# Designing an antibody Fv against dynein light chain Tctex-type 1

The target is dynein light chain Tctex-type 1 from Digenea.

Target sequence: MSTVTPKDHLAPTPAALKFNTEEVESIIKKNLQNVIGQSAYAHEKTPQWARGIIEGCLDRLVKLSKPFKYIVNCTIAQKNGGGLYNASSCYWDNTKDDTCTVNWENKTMHVIVTVFAAGI

Starting Fv, with heavy chain (HC) and light chain (LC) each numbered sequentially: VH: QVQLVQSGAEVKKPGASVKLSCKASGYTFTDYDMHWVRQAPGQSLEWLGWIMIEFDTAQYSQKFQDRVTITRDTSARTSYMELSSLRSGDTAVYFCARENWNPFSKYLDYWGKGTLVTVSS VL: DIQMTQSPDSLAVSLGERATINCKSSQSLVSPYLGKNSLAWYQQKPGQPPKVLIYWASNRVSGVPDRFSASGSGTDFTLTISSLQAADVAVYYCHQSLQLPYTFGQGTKVEIK

Structure prediction before any mutation:
Amino acid sequence: MSTVTPKDHLAPTPAALKFNTEEVESIIKKNLQNVIGQSAYAHEKTPQWARGIIEGCLDRLVKLSKPFKYIVNCTIAQKNGGGLYNASSCYWDNTKDDTCTVNWENKTMHVIVTVFAAGI
Amino acid sequence: QVQLVQSGAEVKKPGASVKLSCKASGYTFTDYDMHWVRQAPGQSLEWLGWIMIEFDTAQYSQKFQDRVTITRDTSARTSYMELSSLRSGDTAVYFCARENWNPFSKYLDYWGKGTLVTVSS
Amino acid sequence: DIQMTQSPDSLAVSLGERATINCKSSQSLVSPYLGKNSLAWYQQKPGQPPKVLIYWASNRVSGVPDRFSASGSGTDFTLTISSLQAADVAVYYCHQSLQLPYTFGQGTKVEIK
């Protein structure tokens, strides 16, 4: 009688399928540069900037073909002397799930982009 | 000026492998993805696979998954496509084509001139 | 895989007259992330690689002449050459980039009548 060993269940996830913070950080920064770049803050453009950044990040993340579901959050704030605090916390599986936050800025605005990746 | 310079024509026998190169110039190599597409004589274009140059991450058409490998060398600004277990149906012109990863400008904007691979006994 | 079907297979048009090429996909090409039709048109002349003319179904690439226009949504798409010139003799392909594998139509050969 042969026994079926759940080898795939016990094996570590191949490095190519793990969350790679450097990849995700690069994806976020490039989308920020492409969508906003050196543009001056314009309140009427912020919805389209945020949508562009989120959708550009999601398009690229999905094409990495890693076993994740993604949530992307984008906050755009004008540099006007006001404070901004942003925080998040996740109750999940630290061995499968991960997150990456980029704090980016140009002359006139701050942008915070967070990617949450939930293992599937 | 953007250029994709492909390696020269190849003549191969069935069962052999071929490795084609595509050297890029005139742009930041890691800012674009590379696709490989072939065209058999008198036929339409057939997508083989692609590689995210920045991350060395490739995906392949299911039809070719067992026989094709796409790689890149960032220091040489070159992508490679290797096709193994060649058969006569693999006779085609093989193109490399770049794609901007920016989702707002997604199309194959520059193509190499193509490399003819002839598979005959 | 998404199948792309062009019509007609070939088309002969007199100089200065209108050429119309149709493309149909086996499923909607609307991107769930971008809300855009992931459809492009390419021109290929003999012995040359394809050259992109149109992306997102209707957007002309910079440097493409105004006589090229395109429309359509979902599964039905059209490329139009408003006044055919000798330089427009080529094979034209529609191409979907919604999902892998990327697929092309079978091509439409445009000739001068």

All structures here are models, so every effect on binding is a prediction rather than a measurement.

## CDR-L1 and the heavy-chain loops

Problem: In round 1, what affinity change is expected from HC F104W with LC S31T?

Solution: A predicted increase, and this variant becomes the incumbent. In CDR-H3, Phe104 lies against target Val35 and Gly52, while the larger Trp keeps the Val35 contact. In CDR-L1, Ser31 has no lasting partner, but Thr packs against target Glu55 and hydrogen-bonds to it. The pose shifts, bringing LC Tyr33 onto target Arg51 and Ile54, and LC Leu34 onto Arg51. A firmer hold on this helix may explain the gain, though neither replacement can be credited alone.

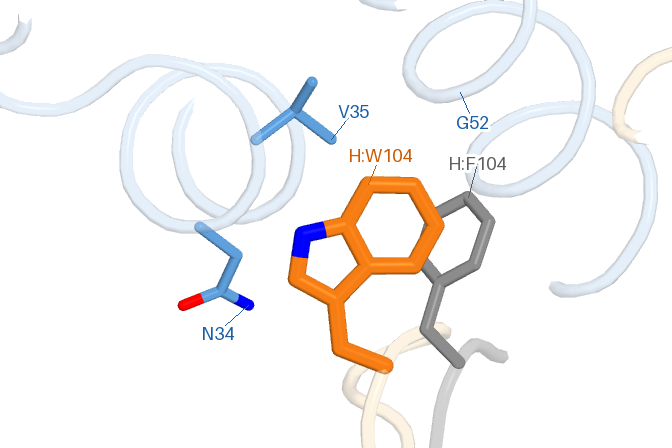
HC F104W near target Asn34, Val35 and Gly52, with the old side chain gray, the new one orange and target residues blue. These views use one predicted model apiece and draw its polar contacts as dashes; the text follows the consensus of the predictions, so the two can differ.

Problem: Is round 2's pairing of HC D33L and LC L34R worth pursuing for binding?

Solution: Not for binding, which is predicted to stay about the same. In CDR-H1, Leu33 trades Asp's salt bridge with target Arg60 for packing against Arg60 and Lys63. LC Arg34 forms a salt bridge with target Glu55, but sits near the like-charged Arg51 and lacks Leu's backbone hydrogen bond. The binder repositions, and LC Thr31 loses its bond to Glu55. Gains and losses may cancel, and the incumbent stays.

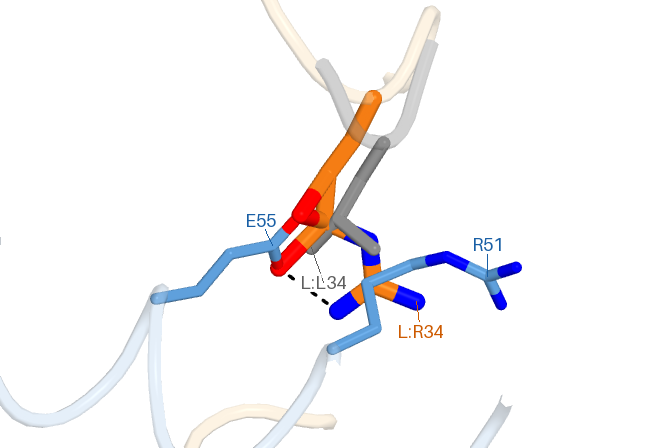
LC L34R beside target Arg51 and Glu55, with the old binder overlaid on the new pose.

Problem: In round 3, is LC P32A tolerated without loss of affinity?

Solution: Yes, with predicted affinity essentially unchanged. Pro and Ala both only graze target Glu55, and HC Trp101 picks up a contact with target Asn34. CDR-L1 apparently does not depend on the rigid proline ring, but the incumbent retains it.

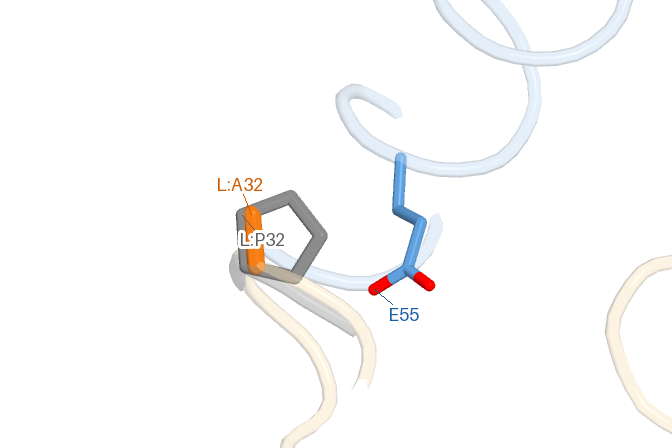
LC P32A near target Glu55.

Problem: How is affinity expected to change with LC Y33I in round 4?

Solution: It rises in the prediction, giving a new incumbent. Tyr33 rests on target Arg51, Ile54, Glu55 and Leu58. Ile gives up Leu58, keeps the others and adds a backbone hydrogen bond to Glu55, while HC Trp104 gains contact with target Gly52. The compact, branched side chain plausibly lets the loop settle closer to the helix.

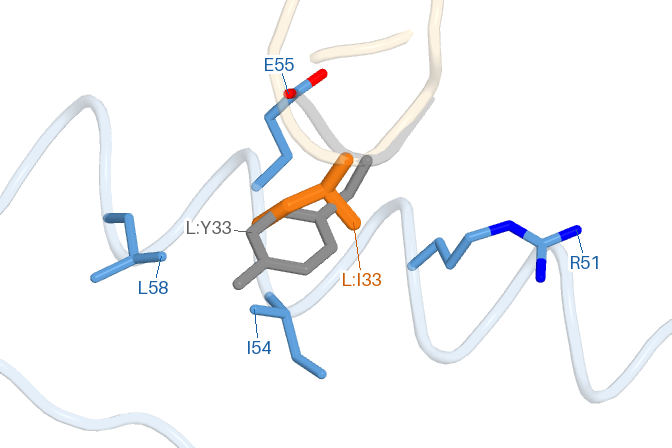
LC Y33I with target Arg51, Ile54, Glu55 and Leu58.

## The faces around target Arg60 and Gly52

Problem: Is HC D33Q, in round 5, worth pursuing for binding?

Solution: No, it is predicted to bind worse, so Asp stays. The salt bridge with target Arg60 becomes a hydrogen bond from neutral Gln. HC Met52 also leaves Arg60, and HC Gln59 loses its bond to the backbone of target Lys63. An amide seems a poor substitute for a carboxylate opposite this arginine.

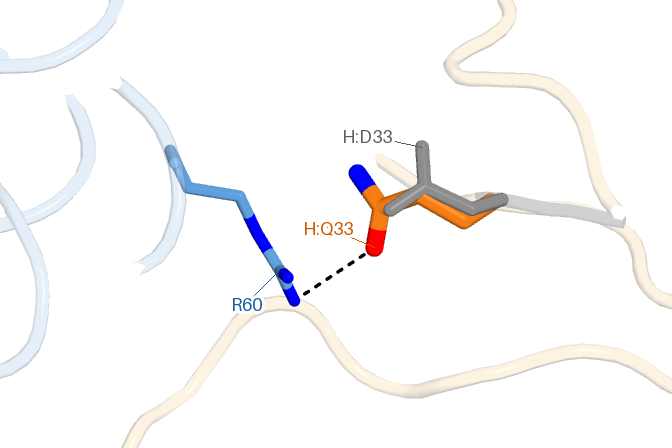
HC D33Q facing target Arg60.

Problem: Does the binder tolerate HC W104Y in round 6 without losing affinity?

Solution: Yes, modelled affinity holds about level, and the incumbent keeps Trp. Trp104 now touches target Val35, Gln48 and Gly52. Tyr covers Val35 and Gly52 and hydrogen-bonds to the Gln48 backbone. Either ring appears to suit the shallow surface that a glycine leaves on a helix.

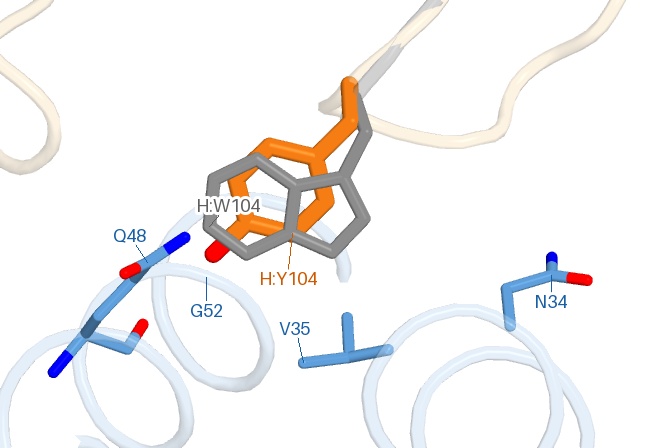
HC W104Y among target Asn34, Val35, Gln48 and Gly52.

Problem: What affinity change is expected from HC A58F with LC L34I in round 7?

Solution: None to speak of in the prediction, and neither is carried forward. In CDR-H2, Ala58 has no consistent contact, whereas Phe reaches target His9 in a shifted pose. LC Ile34 loses Leu's contact with target Arg51 but preserves the packing on Gly52 and Glu55 and the backbone hydrogen bond to Glu55. A similarly sized hydrophobe seems to do much the same job, although the pairing obscures individual effects.

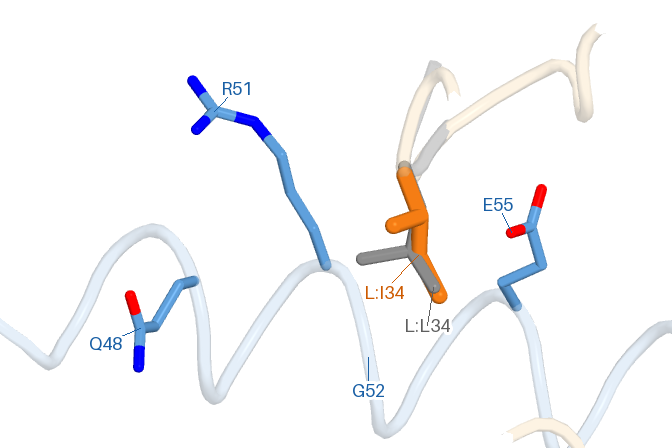
LC L34I near target Gln48, Arg51, Gly52 and Glu55.

Problem: Is round 8's HC W101S worth pursuing for binding?

Solution: Not on that ground, as predicted binding barely moves and the incumbent stands. Trp101 in CDR-H3 lies against target Lys30 and Arg60, and Ser retains only Arg60. Contact with target Gly52 passes from HC Trp104 to HC Pro103. Despite its size, the Trp101 ring seems to contribute little net binding.

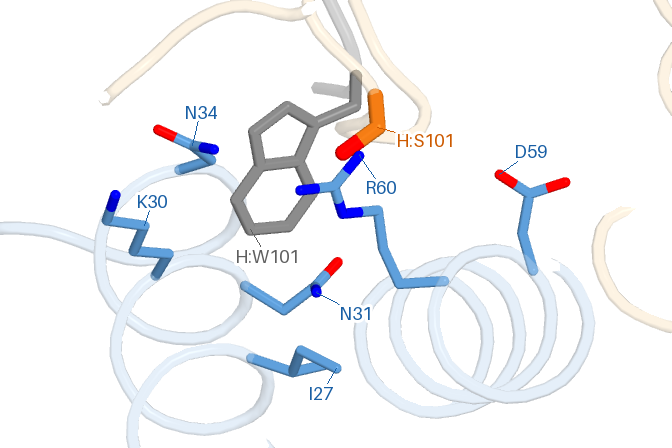
HC W101S with target Ile27, Lys30, Asn31, Asn34, Asp59 and Arg60.

## CDR-H1 and CDR-H2

Problem: In round 9, is HC D33N tolerated without loss of affinity?

Solution: No, predicted affinity falls, and Asp remains. Asn has nearly the same shape but no charge, and the salt bridge to target Arg60 dwindles to a glancing contact. The pose changes: CDR-H2 gains contacts with target Glu22 and Glu23, while HC Met52 leaves Arg60 and HC Asp31 loses its salt bridge to target Lys30. The charge on Asp33 probably helps position both loops.

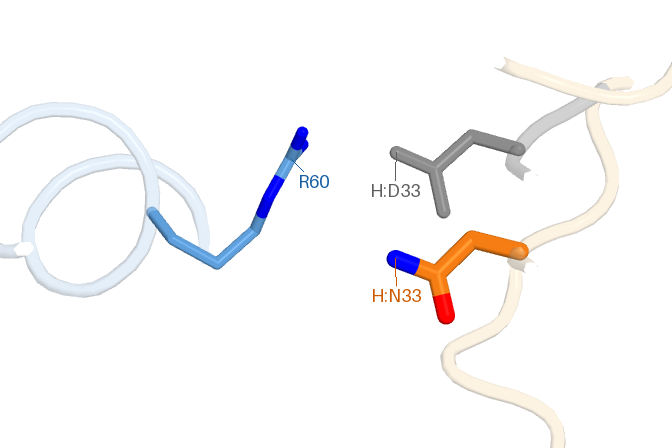
HC D33N opposite target Arg60.

Problem: What is the expected affinity change for HC T57S in round 10?

Solution: A computed increase, making this the incumbent. Thr57 in CDR-H2 only brushes target Lys63 and Leu64, and Ser only Leu64, so direct contacts do not explain the gain. Elsewhere, HC Gln59 switches its hydrogen bond from the Lys63 backbone to that of Leu64, HC Trp101 exchanges target Arg60 for Asn34, and LC Ile33 adds a backbone hydrogen bond to target Arg51. Removing a methyl group may allow a small readjustment.

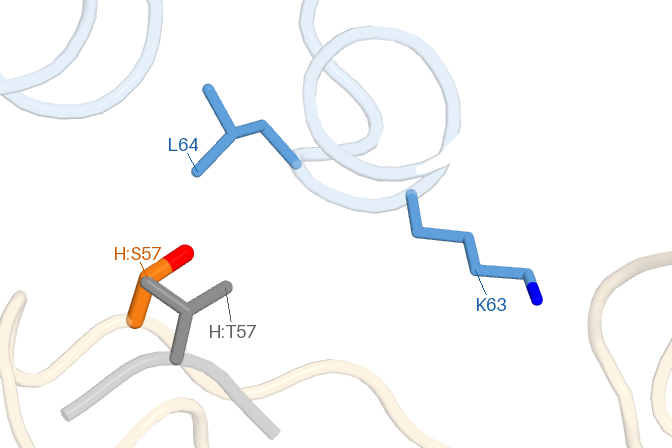
HC T57S beside target Lys63 and Leu64.

Problem: With HC Ser57 in place, is HC D33N worth pursuing in round 11?

Solution: No, it is again predicted to bind worse and is dropped. Asn hardly reaches target Arg60, HC Asp31 loses its salt bridge to target Lys30, and HC Met52 moves off Arg60 and Lys63 toward Glu23. A new backbone hydrogen bond from HC Thr30 to target Lys30 evidently does not compensate. The repeat strengthens the case that Asp's charge matters.

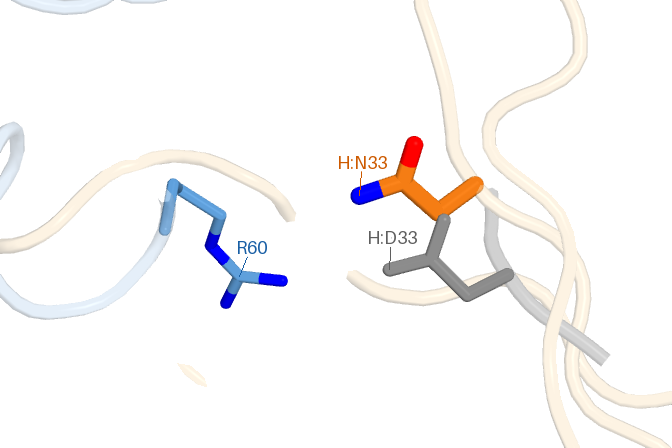
HC D33N and target Arg60.

Problem: Is HC T30K tolerated without loss of affinity in round 12?

Solution: Yes, computed affinity is about the same, and the incumbent keeps Thr. At this CDR-H1 position, both residues make only marginal contact with target Lys30. The added positive charge probably stays far enough away to avoid repulsion.

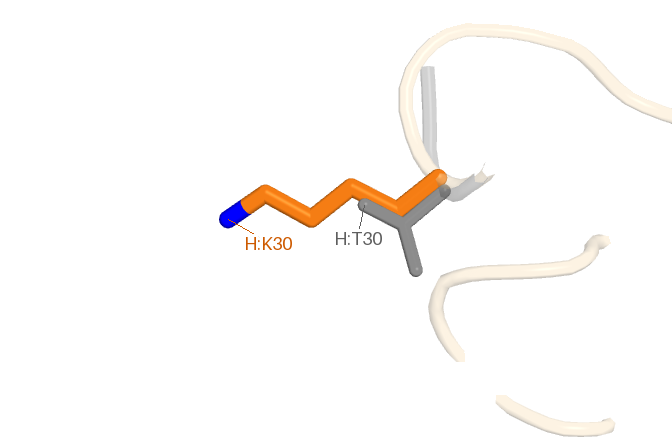
HC T30K, with no target residue close enough to be drawn.

## The contacts at target Glu55 and Lys30

Problem: In round 13, what affinity change is expected from LC L34A with LC L98V?

Solution: A large predicted decrease, so both are discarded. Leu34 packs against target Arg51, Gly52 and Glu55 and makes a backbone hydrogen bond to Glu55, whereas Ala scarcely touches Glu55. In CDR-L3, Val98 loses Leu's faint contacts with target Asp59 and Lys63. The hydrogen bonds from LC Ile33 to target Arg51 and from HC Gln59 to target Leu64 also disappear. Lost bulk at LC position 34 is the likelier cause, since the variants with Ile or Arg there hold up, but no round isolates it.

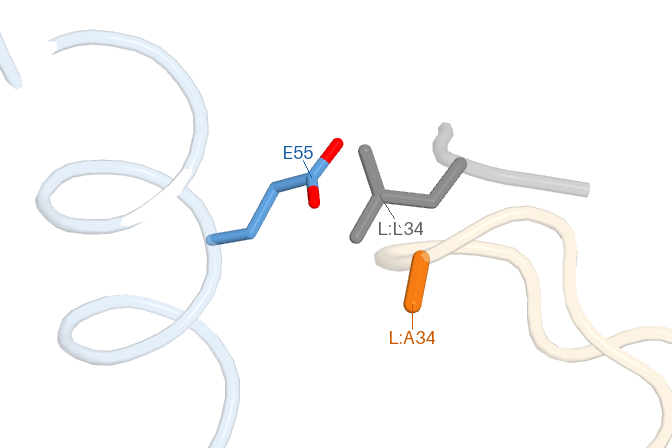
LC L34A near target Glu55, with the old binder overlaid on the new pose.

Problem: Is LC T31H, in round 14, worth pursuing for binding?

Solution: No, modelled binding weakens, and Thr stays. Thr31 packs against target Glu55 and hydrogen-bonds to it, while the bulkier His bonds to Asp59 instead. LC Ile33 gains target Leu58 but loses Arg51 and Ile54. The new partner appears to draw CDR-L1 along the helix, away from its better seat.

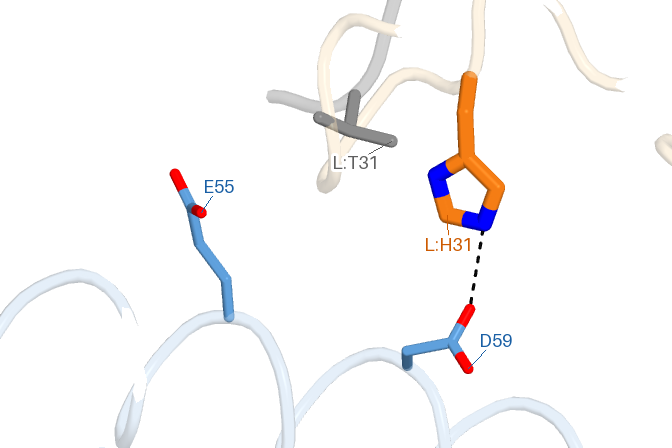
LC T31H with target Glu55 and Asp59.

Problem: In round 15, is HC D31E tolerated without loss of affinity?

Solution: Yes, predicted affinity is much the same, and the incumbent is kept. Asp31 in CDR-H1 forms a salt bridge with target Lys30, which the longer Glu only skims. That bridge is probably worth little, as is common for solvent-exposed ion pairs.

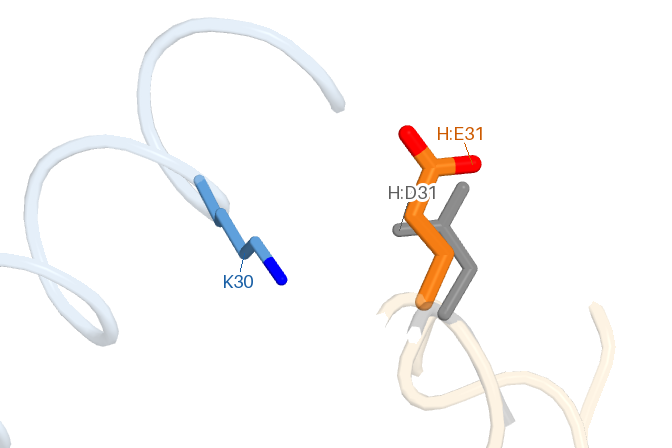
HC D31E near target Lys30.

## What this target wants from a binder

The best design comes from round 10 and carries HC T57S, HC F104W, LC S31T and LC Y33I. It is predicted to bind far better than the starting Fv, with a confidently modelled interface.

Its sequence: VH: QVQLVQSGAEVKKPGASVKLSCKASGYTFTDYDMHWVRQAPGQSLEWLGWIMIEFDSAQYSQKFQDRVTITRDTSARTSYMELSSLRSGDTAVYFCARENWNPWSKYLDYWGKGTLVTVSS VL: DIQMTQSPDSLAVSLGERATINCKSSQSLVTPILGKNSLAWYQQKPGQPPKVLIYWASNRVSGVPDRFSASGSGTDFTLTISSLQAADVAVYYCHQSLQLPYTFGQGTKVEIK

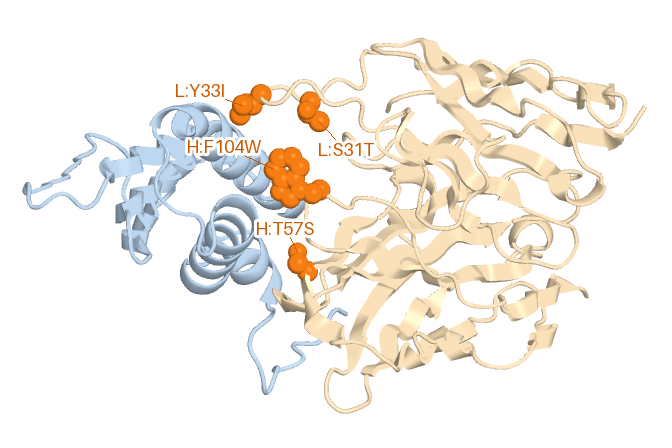
The whole final complex, with the target pale blue, the binder pale orange and side chains that differ from the start as orange spheres.

On the target helix around Arg51 to Glu55, the predictions favor a close-fitting CDR-L1: a small hydrogen-bonding Thr at LC 31, a branched Ile at LC 33, and a substantial side chain such as Leu or Ile at LC 34. Against target Val35, they accept either Trp or Tyr at HC 104.

Opposite target Arg60, they favor Asp at HC 33, with the small Ser at HC 57 near target Leu64. The model also places HC Trp50, Met52, Glu54 and Phe55 against the target's Glu23 to Lys30 and Arg60 to Leu64 stretches, though no round replaces them. HC 30, HC 31, HC 101 and LC 32 tolerate the replacements tried.

The predictions argue against neutral amides at HC 33, where Leu breaks even but is tested only alongside LC Arg34. They also disfavor His at LC 31, and shrinking LC Leu34 and Leu98 together.